# Nanobody swaps against a HEPN domain-containing protein

Target, a HEPN domain-containing protein from unclassified Pseudoalteromonas: MKDEKYISLVCDCLLAFQMLEEGLKILIIGSYEIIAKSTPEEIDFKFDYGSIDDLALKMLIKKYIAVTSNNELIQALKSKDLTKWRNFFAHNAFHHELMKRNSKSQYTEHSYEDLMLVREKIHRLNNDLTKEVIKLRKVKDSI

Starting nanobody, numbered sequentially along the chain: DVQLQASGGGSVQAGGSLRLSCVASQNVLDFISLGWYRQVPGSQRERVALISDSGTDYAGSVEGRFTISRDNAKNSIYLQMNNLKPEDSAVYYCRALTSSEYWGQGTQVTVSS

Predicted complex (target, then binder):
Amino acid sequence: MKDEKYISLVCDCLLAFQMLEEGLKILIIGSYEIIAKSTPEEIDFKFDYGSIDDLALKMLIKKYIAVTSNNELIQALKSKDLTKWRNFFAHNAFHHELMKRNSKSQYTEHSYEDLMLVREKIHRLNNDLTKEVIKLRKVKDSI
Amino acid sequence: DVQLQASGGGSVQAGGSLRLSCVASQNVLDFISLGWYRQVPGSQRERVALISDSGTDYAGSVEGRFTISRDNAKNSIYLQMNNLKPEDSAVYYCRALTSSEYWGQGTQVTVSS
């Protein structure tokens, strides 16, 4: 695999995971905003929206699963591999490329084809989250 | 660790059929992909069929003759091989992709003229 194509694919996956994390933040915050607006005035409801910004993907998934009834999306997000892949792209993918360049040996831990399948899975999740964001926005506009 | 157990190989005459099975130790829905590969001695393993959330994909040499399927209740995938040819003779391996790749032990398919 050529270094340029590998680096581009890793960058695409990193961006896709960042989009996934931002989508989850939008959905969590938006869900609590709807709950707050729908809560009777005599019930004290408070949510610290700022606490969401720094959460890791595993915690974002956990919090979103707690506020959605979309069972298909819950199952897709519960995959143990999702967090492991995010960590690979964030911490290991460039490390392995640097080790290959320093040793001048080919890097072969994950094939280009396998990483393309992972990218495809993340993109499908992002598309599903975008649909949920659109639905959330429509609900917020109606209340 | 994921464990994969492949079975269903055997000997058959050209034009015949076989069905391979692969049982996984974990829920098959948790994998990025599952698939069948084959290897003839002295050659690299080649992909035969793949199943993922996006659907199925086949090597050109088996398209139309082989069908991959998944049974989620049994944590299994299958490869239905029809109209077998002598060049299909190989050891067939199932493979699962998670955060790592895992391989079954393989099952021999022999197609005689």

All structures and binding outcomes here were predicted computationally, not measured.

## Step 1: asparagine in place of Asp57

With asparagine in place of Asp57 in CDR2, the nanobody scored level with the starting design, which remained the reference. Neither residue made a lasting contact with the target, which probably explains why the charge mattered little. Elsewhere, binder Asp53 came to rest against target Arg124.

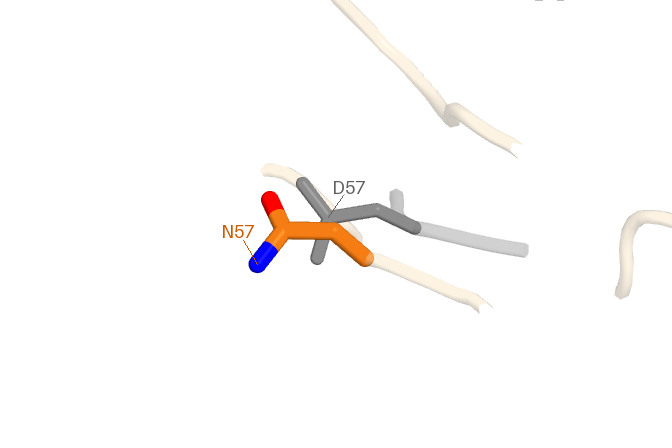
Asparagine (orange) in place of Asp57 (gray), with no target residue (blue in the close-ups) near enough to be drawn. Throughout, dashed lines are the polar contacts of just the one model drawn; the text goes by what most predictions agree on, which may be fewer bonds.

## Step 2: leucine in place of Ile32, aspartate in place of Ser52

Leucine at CDR1 position 32 and aspartate at CDR2 position 52 together decreased predicted affinity, and the pair was dropped. Ile32 had lain against Leu117, Val118 and Lys121 on a target helix, while Ser52 had no consistent partner. The variant could not be placed reliably on the target, so its contacts could not show which swap was responsible.

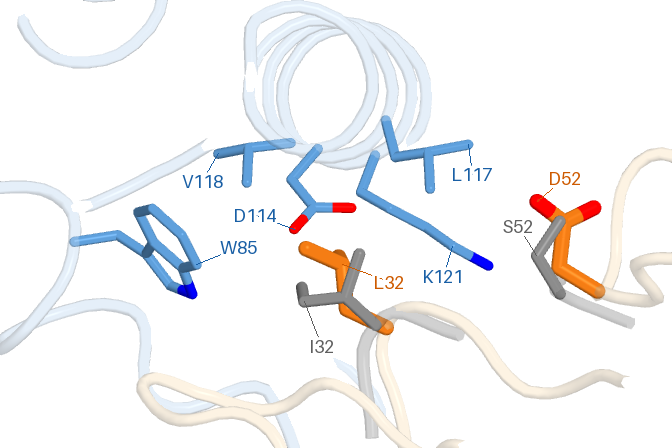
Leucine in place of Ile32 and aspartate in place of Ser52, with target Leu117, Val118 and Lys121.

## Step 3: glutamate in place of Asp53

Lengthening Asp53 in CDR2 to glutamate left predicted affinity about the same, and aspartate stayed. The salt bridge to target Lys121 gave way to packing and a backbone hydrogen bond with target Arg124, apparently an even trade.

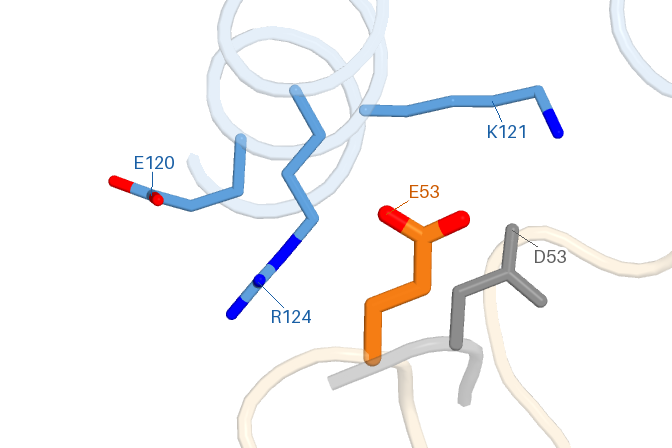
Glutamate in place of Asp53, with target Glu120, Lys121 and Arg124.

## Step 4: proline in place of Leu97

Proline at CDR3 position 97 scored far below the reference and was discarded. Leu97 had pressed against target Asp114, and the variant had no dependable binding mode. Proline restricts the backbone and lacks an amide hydrogen, so it may have distorted the loop as well as removing that packing.

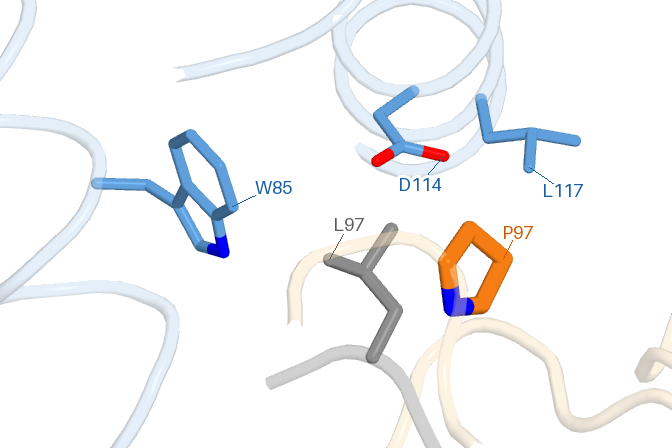
Proline in place of Leu97, overlaid on the reference pose beside target Trp85, Asp114 and Leu117.

## Step 5: lysine in place of Phe31, arginine in place of Ser54

Lysine at CDR1 position 31 with arginine at CDR2 position 54 was predicted to diminish binding sharply, and neither was kept. Phe31 had made no stable contact, while Ser54 had hydrogen-bonded to target Glu120. The new complex was too uncertain to interpret, though added positive charge may have suited a surface bearing Lys121 and Arg124 poorly.

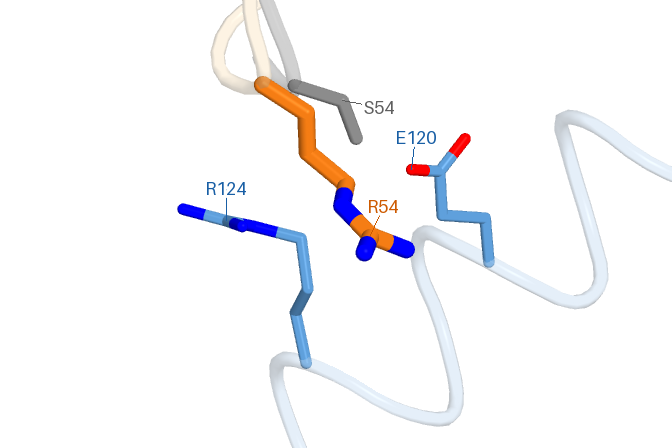
Arginine in place of Ser54, overlaid on the reference pose beside target Glu120 and Arg124.

## Step 6: threonine in place of Arg95

Predicted affinity decreased steeply with threonine at CDR3 position 95, so arginine stayed. Arg95 had formed a salt bridge with target Asp114, which a short, neutral side chain cannot reproduce. No convincing complex emerged without it, suggesting that this charge pair anchored the nanobody.

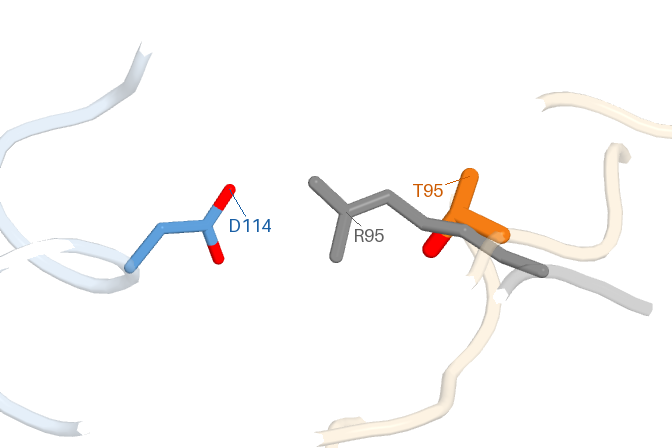
Threonine in place of Arg95, with target Asp114.

## Step 7: methionine in place of Phe31

Methionine at CDR1 position 31 scored on a par with the reference and was not adopted. It only grazed target Lys121, where phenylalanine had had no regular partner, and binder Asp53 gained packing against target Arg124. Position 31 seemed to contribute little in this design.

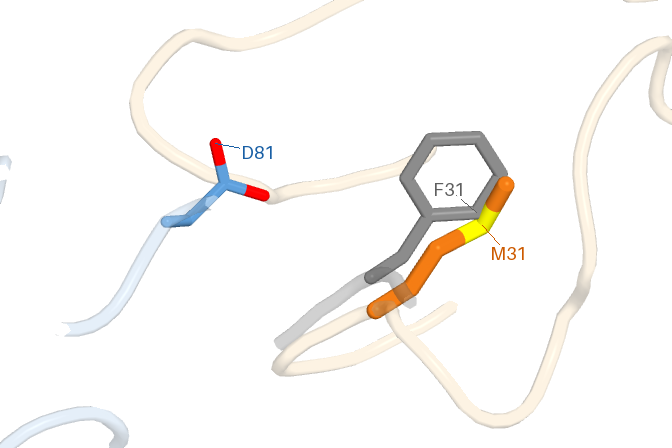
Methionine in place of Phe31, with target Asp81.

## Step 8: leucine in place of Ile32, glycine in place of Ser54

Leucine at CDR1 position 32 with glycine at CDR2 position 54 was predicted to boost binding, and this design became the reference. Leu32 covered the same target residues as isoleucine: Leu117, Val118 and Lys121. Gly54 gave up the hydrogen bond to target Glu120, merely brushing it and Arg124, while binder Leu29 gained a backbone hydrogen bond to target Ser79.

Neither swap was tested alone, so neither could take the credit. Leucine was evidently acceptable here, however, which cast suspicion on Asp52 in step 2.

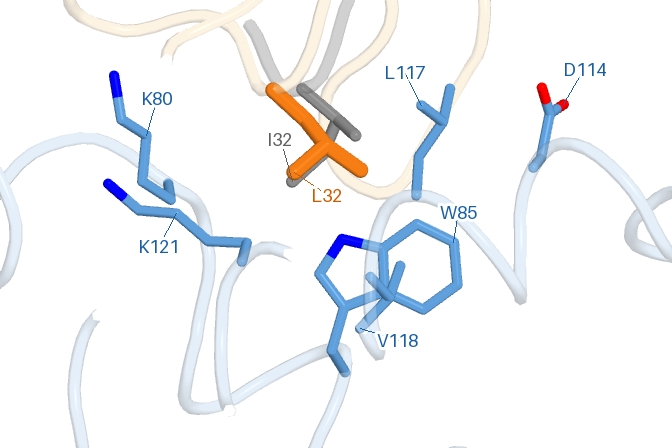
Leucine in place of Ile32, with target Trp85, Leu117, Val118 and Lys121.

## Step 9: glycine in place of Asp30

Glycine at CDR1 position 30 increased predicted affinity and was carried forward. Asp30 had leaned on Ser79 in a target loop. Gly30 instead made a backbone hydrogen bond to Ser79 and bonded main chain to main chain with target Lys80.

The neighbours rearranged too. Binder Phe31 settled against Lys80, and binder Thr98 against Lys80 and Asp81. Binder Leu29 lost its backbone hydrogen bonds to Ser79 and Lys80, and binder Asp53 lost a salt bridge to Lys80. Glycine's small size and flexibility plausibly let CDR1 fit this loop more closely.

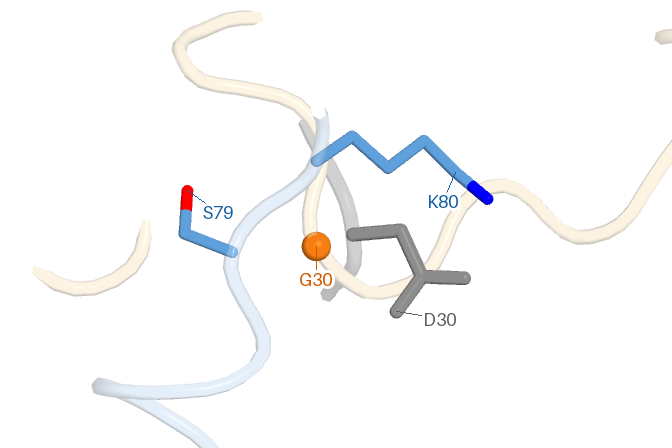
Glycine in place of Asp30, with target Ser79 and Lys80.

## Step 10: serine in place of Gly30, leucine in place of Phe31

Serine and leucine at CDR1 positions 30 and 31 scored far below the reference and were rejected. Gly30 had hydrogen-bonded to target Ser79 and Lys80, with Phe31 lying against Lys80, but the variant's placement was unreliable. Either lost flexibility or the missing aromatic ring could have spoiled the fit.

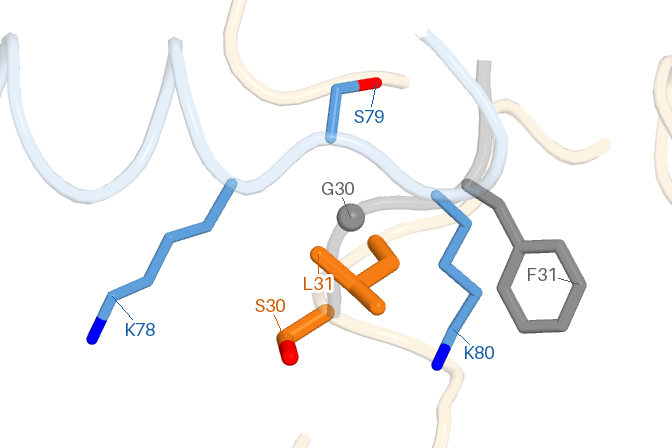
Serine in place of Gly30 and leucine in place of Phe31, overlaid on the reference pose beside target Lys78, Ser79 and Lys80.

## Step 11: tryptophan in place of Leu29, asparagine in place of Thr98

Predicted affinity decreased with tryptophan at CDR1 position 29 and asparagine at CDR3 position 98, so the reference stood. Leu29 had skimmed target Gln75 and Lys80, and tryptophan skimmed only Gln75. Asn98 kept threonine's hydrogen bond and packing with target Asp81, but lost the packing against Lys80 and the backbone hydrogen bond to target Trp85.

Binder Gly30 and Phe31 also lost their hold on Lys80. A looser grip on that residue probably contributed, though either swap could have caused it.

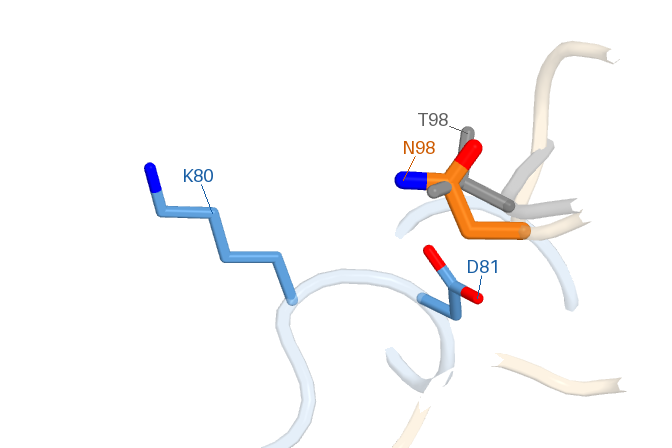
Asparagine in place of Thr98, with target Lys80 and Asp81.

## Step 12: phenylalanine in place of Gly30

Phenylalanine at CDR1 position 30 was predicted to diminish binding greatly, and glycine stayed. The hydrogen bonds to target Ser79 and Lys80 were replaced by glancing contacts with Gln75, Lys78 and Ser79. Binder Phe31 and Thr98 no longer rested on Lys80 either. The bulky ring likely held the loops apart.

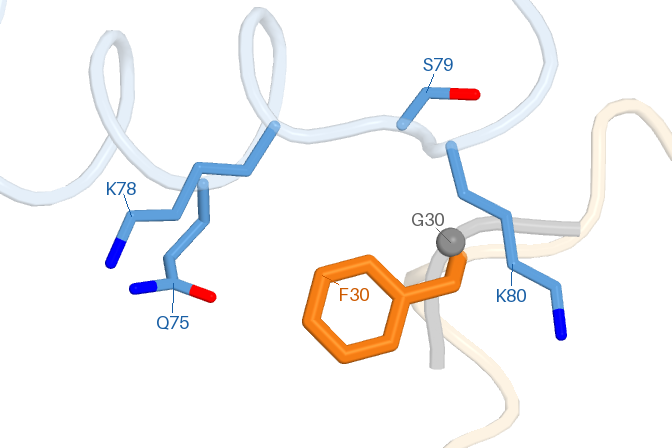
Phenylalanine in place of Gly30, with target Gln75, Lys78, Ser79 and Lys80.

## Step 13: phenylalanine in place of Leu29, glycine in place of Leu32

A CDR1 carrying phenylalanine at 29 and glycine at 32 scored far below the reference and was set aside. Leu29 had been peripheral, whereas Leu32 had nestled among target Trp85, Leu117, Val118 and Lys121. Uncovering that largely hydrophobic patch seemed the likelier cause, but the swaps came together and gave no trustworthy complex.

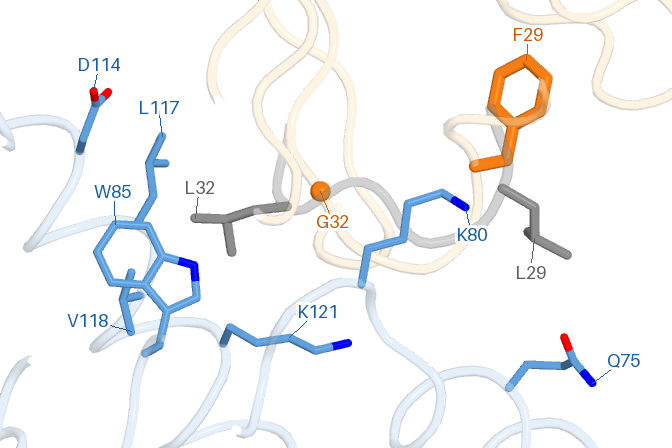
Phenylalanine in place of Leu29 and glycine in place of Leu32, overlaid on the reference pose beside target Gln75, Trp85, Leu117 and Val118.

## Step 14: tryptophan in place of Phe31

Enlarging Phe31 in CDR1 to tryptophan decreased predicted affinity sharply, and the swap was dropped. Phenylalanine had sat against target Lys80, which tryptophan hardly reached. Binder Gly30 lost its main-chain bond to Lys80, and binder Thr98 its packing against Lys80 and Asp81. The larger ring apparently disturbed both CDR1 and CDR3.

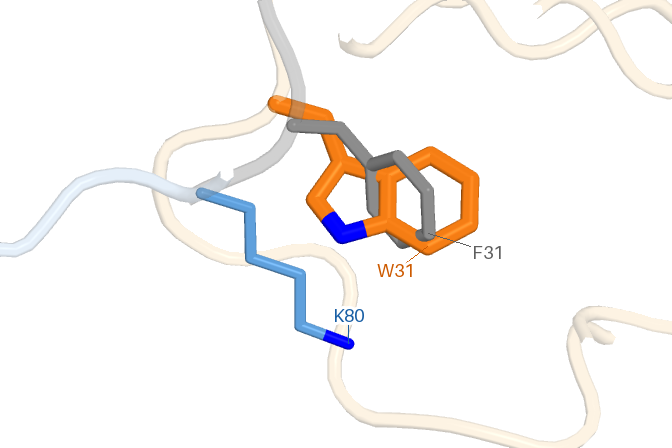
Tryptophan in place of Phe31, with target Lys80.

## Step 15: threonine in place of Ser52

Threonine at CDR2 position 52 scored above the reference and was kept. Serine and threonine both made only faint contact with target Arg124, so the contacts did not explain the gain. The branched side chain may have steadied the local backbone.

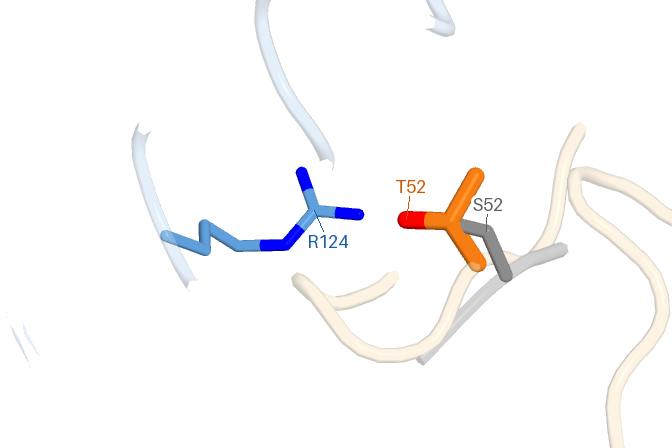
Threonine in place of Ser52, with target Arg124.

## The design with Gly30, Leu32, Thr52 and Gly54

The best design came from step 15 and scored far above the start, with a confidently predicted interface.

Final sequence: DVQLQASGGGSVQAGGSLRLSCVASQNVLGFLSLGWYRQVPGSQRERVALITDGGTDYAGSVEGRFTISRDNAKNSIYLQMNNLKPEDSAVYYCRALTSSEYWGQGTQVTVSS

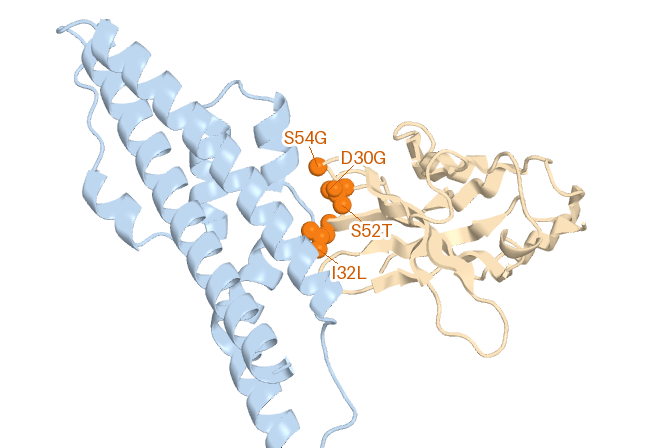
The final complex, with the target pale blue, the nanobody pale orange and side chains that differ from the start as orange spheres.

## What the predictions favored

Along the target helix, the predictions favored aliphatic packing flanked by complementary charges. Binder Leu32 covered the patch around target Leu117 and Val118, with binder Leu50 also against Leu117. Binder Arg95 paired with target Asp114, supported by packing from binder Leu97. Acidic binder Asp53 bridged to target Lys121 and Arg124. Binder Glu101 remained close to the like-charged Asp114, a possible liability that went untested.

At the target's Ser79 to Asp81 loop, they favored a close backbone fit: glycine at binder position 30, phenylalanine at 31 against Lys80, and small hydroxyl residues, Thr98 and Ser99, hydrogen-bonding to Asp81. Binder Gln26 added a hydrogen bond to Lys80. At the CDR2 edge, threonine was preferred at 52, and glycine at 54 was favored in combination with Leu32.

The swaps to avoid were a bulky ring at binder position 30, tryptophan at 31, proline at 97 and loss of the arginine at 95. Paired swaps also argued, less directly, against glycine at 32, aspartate at 52 and added positive charge at 31 and 54.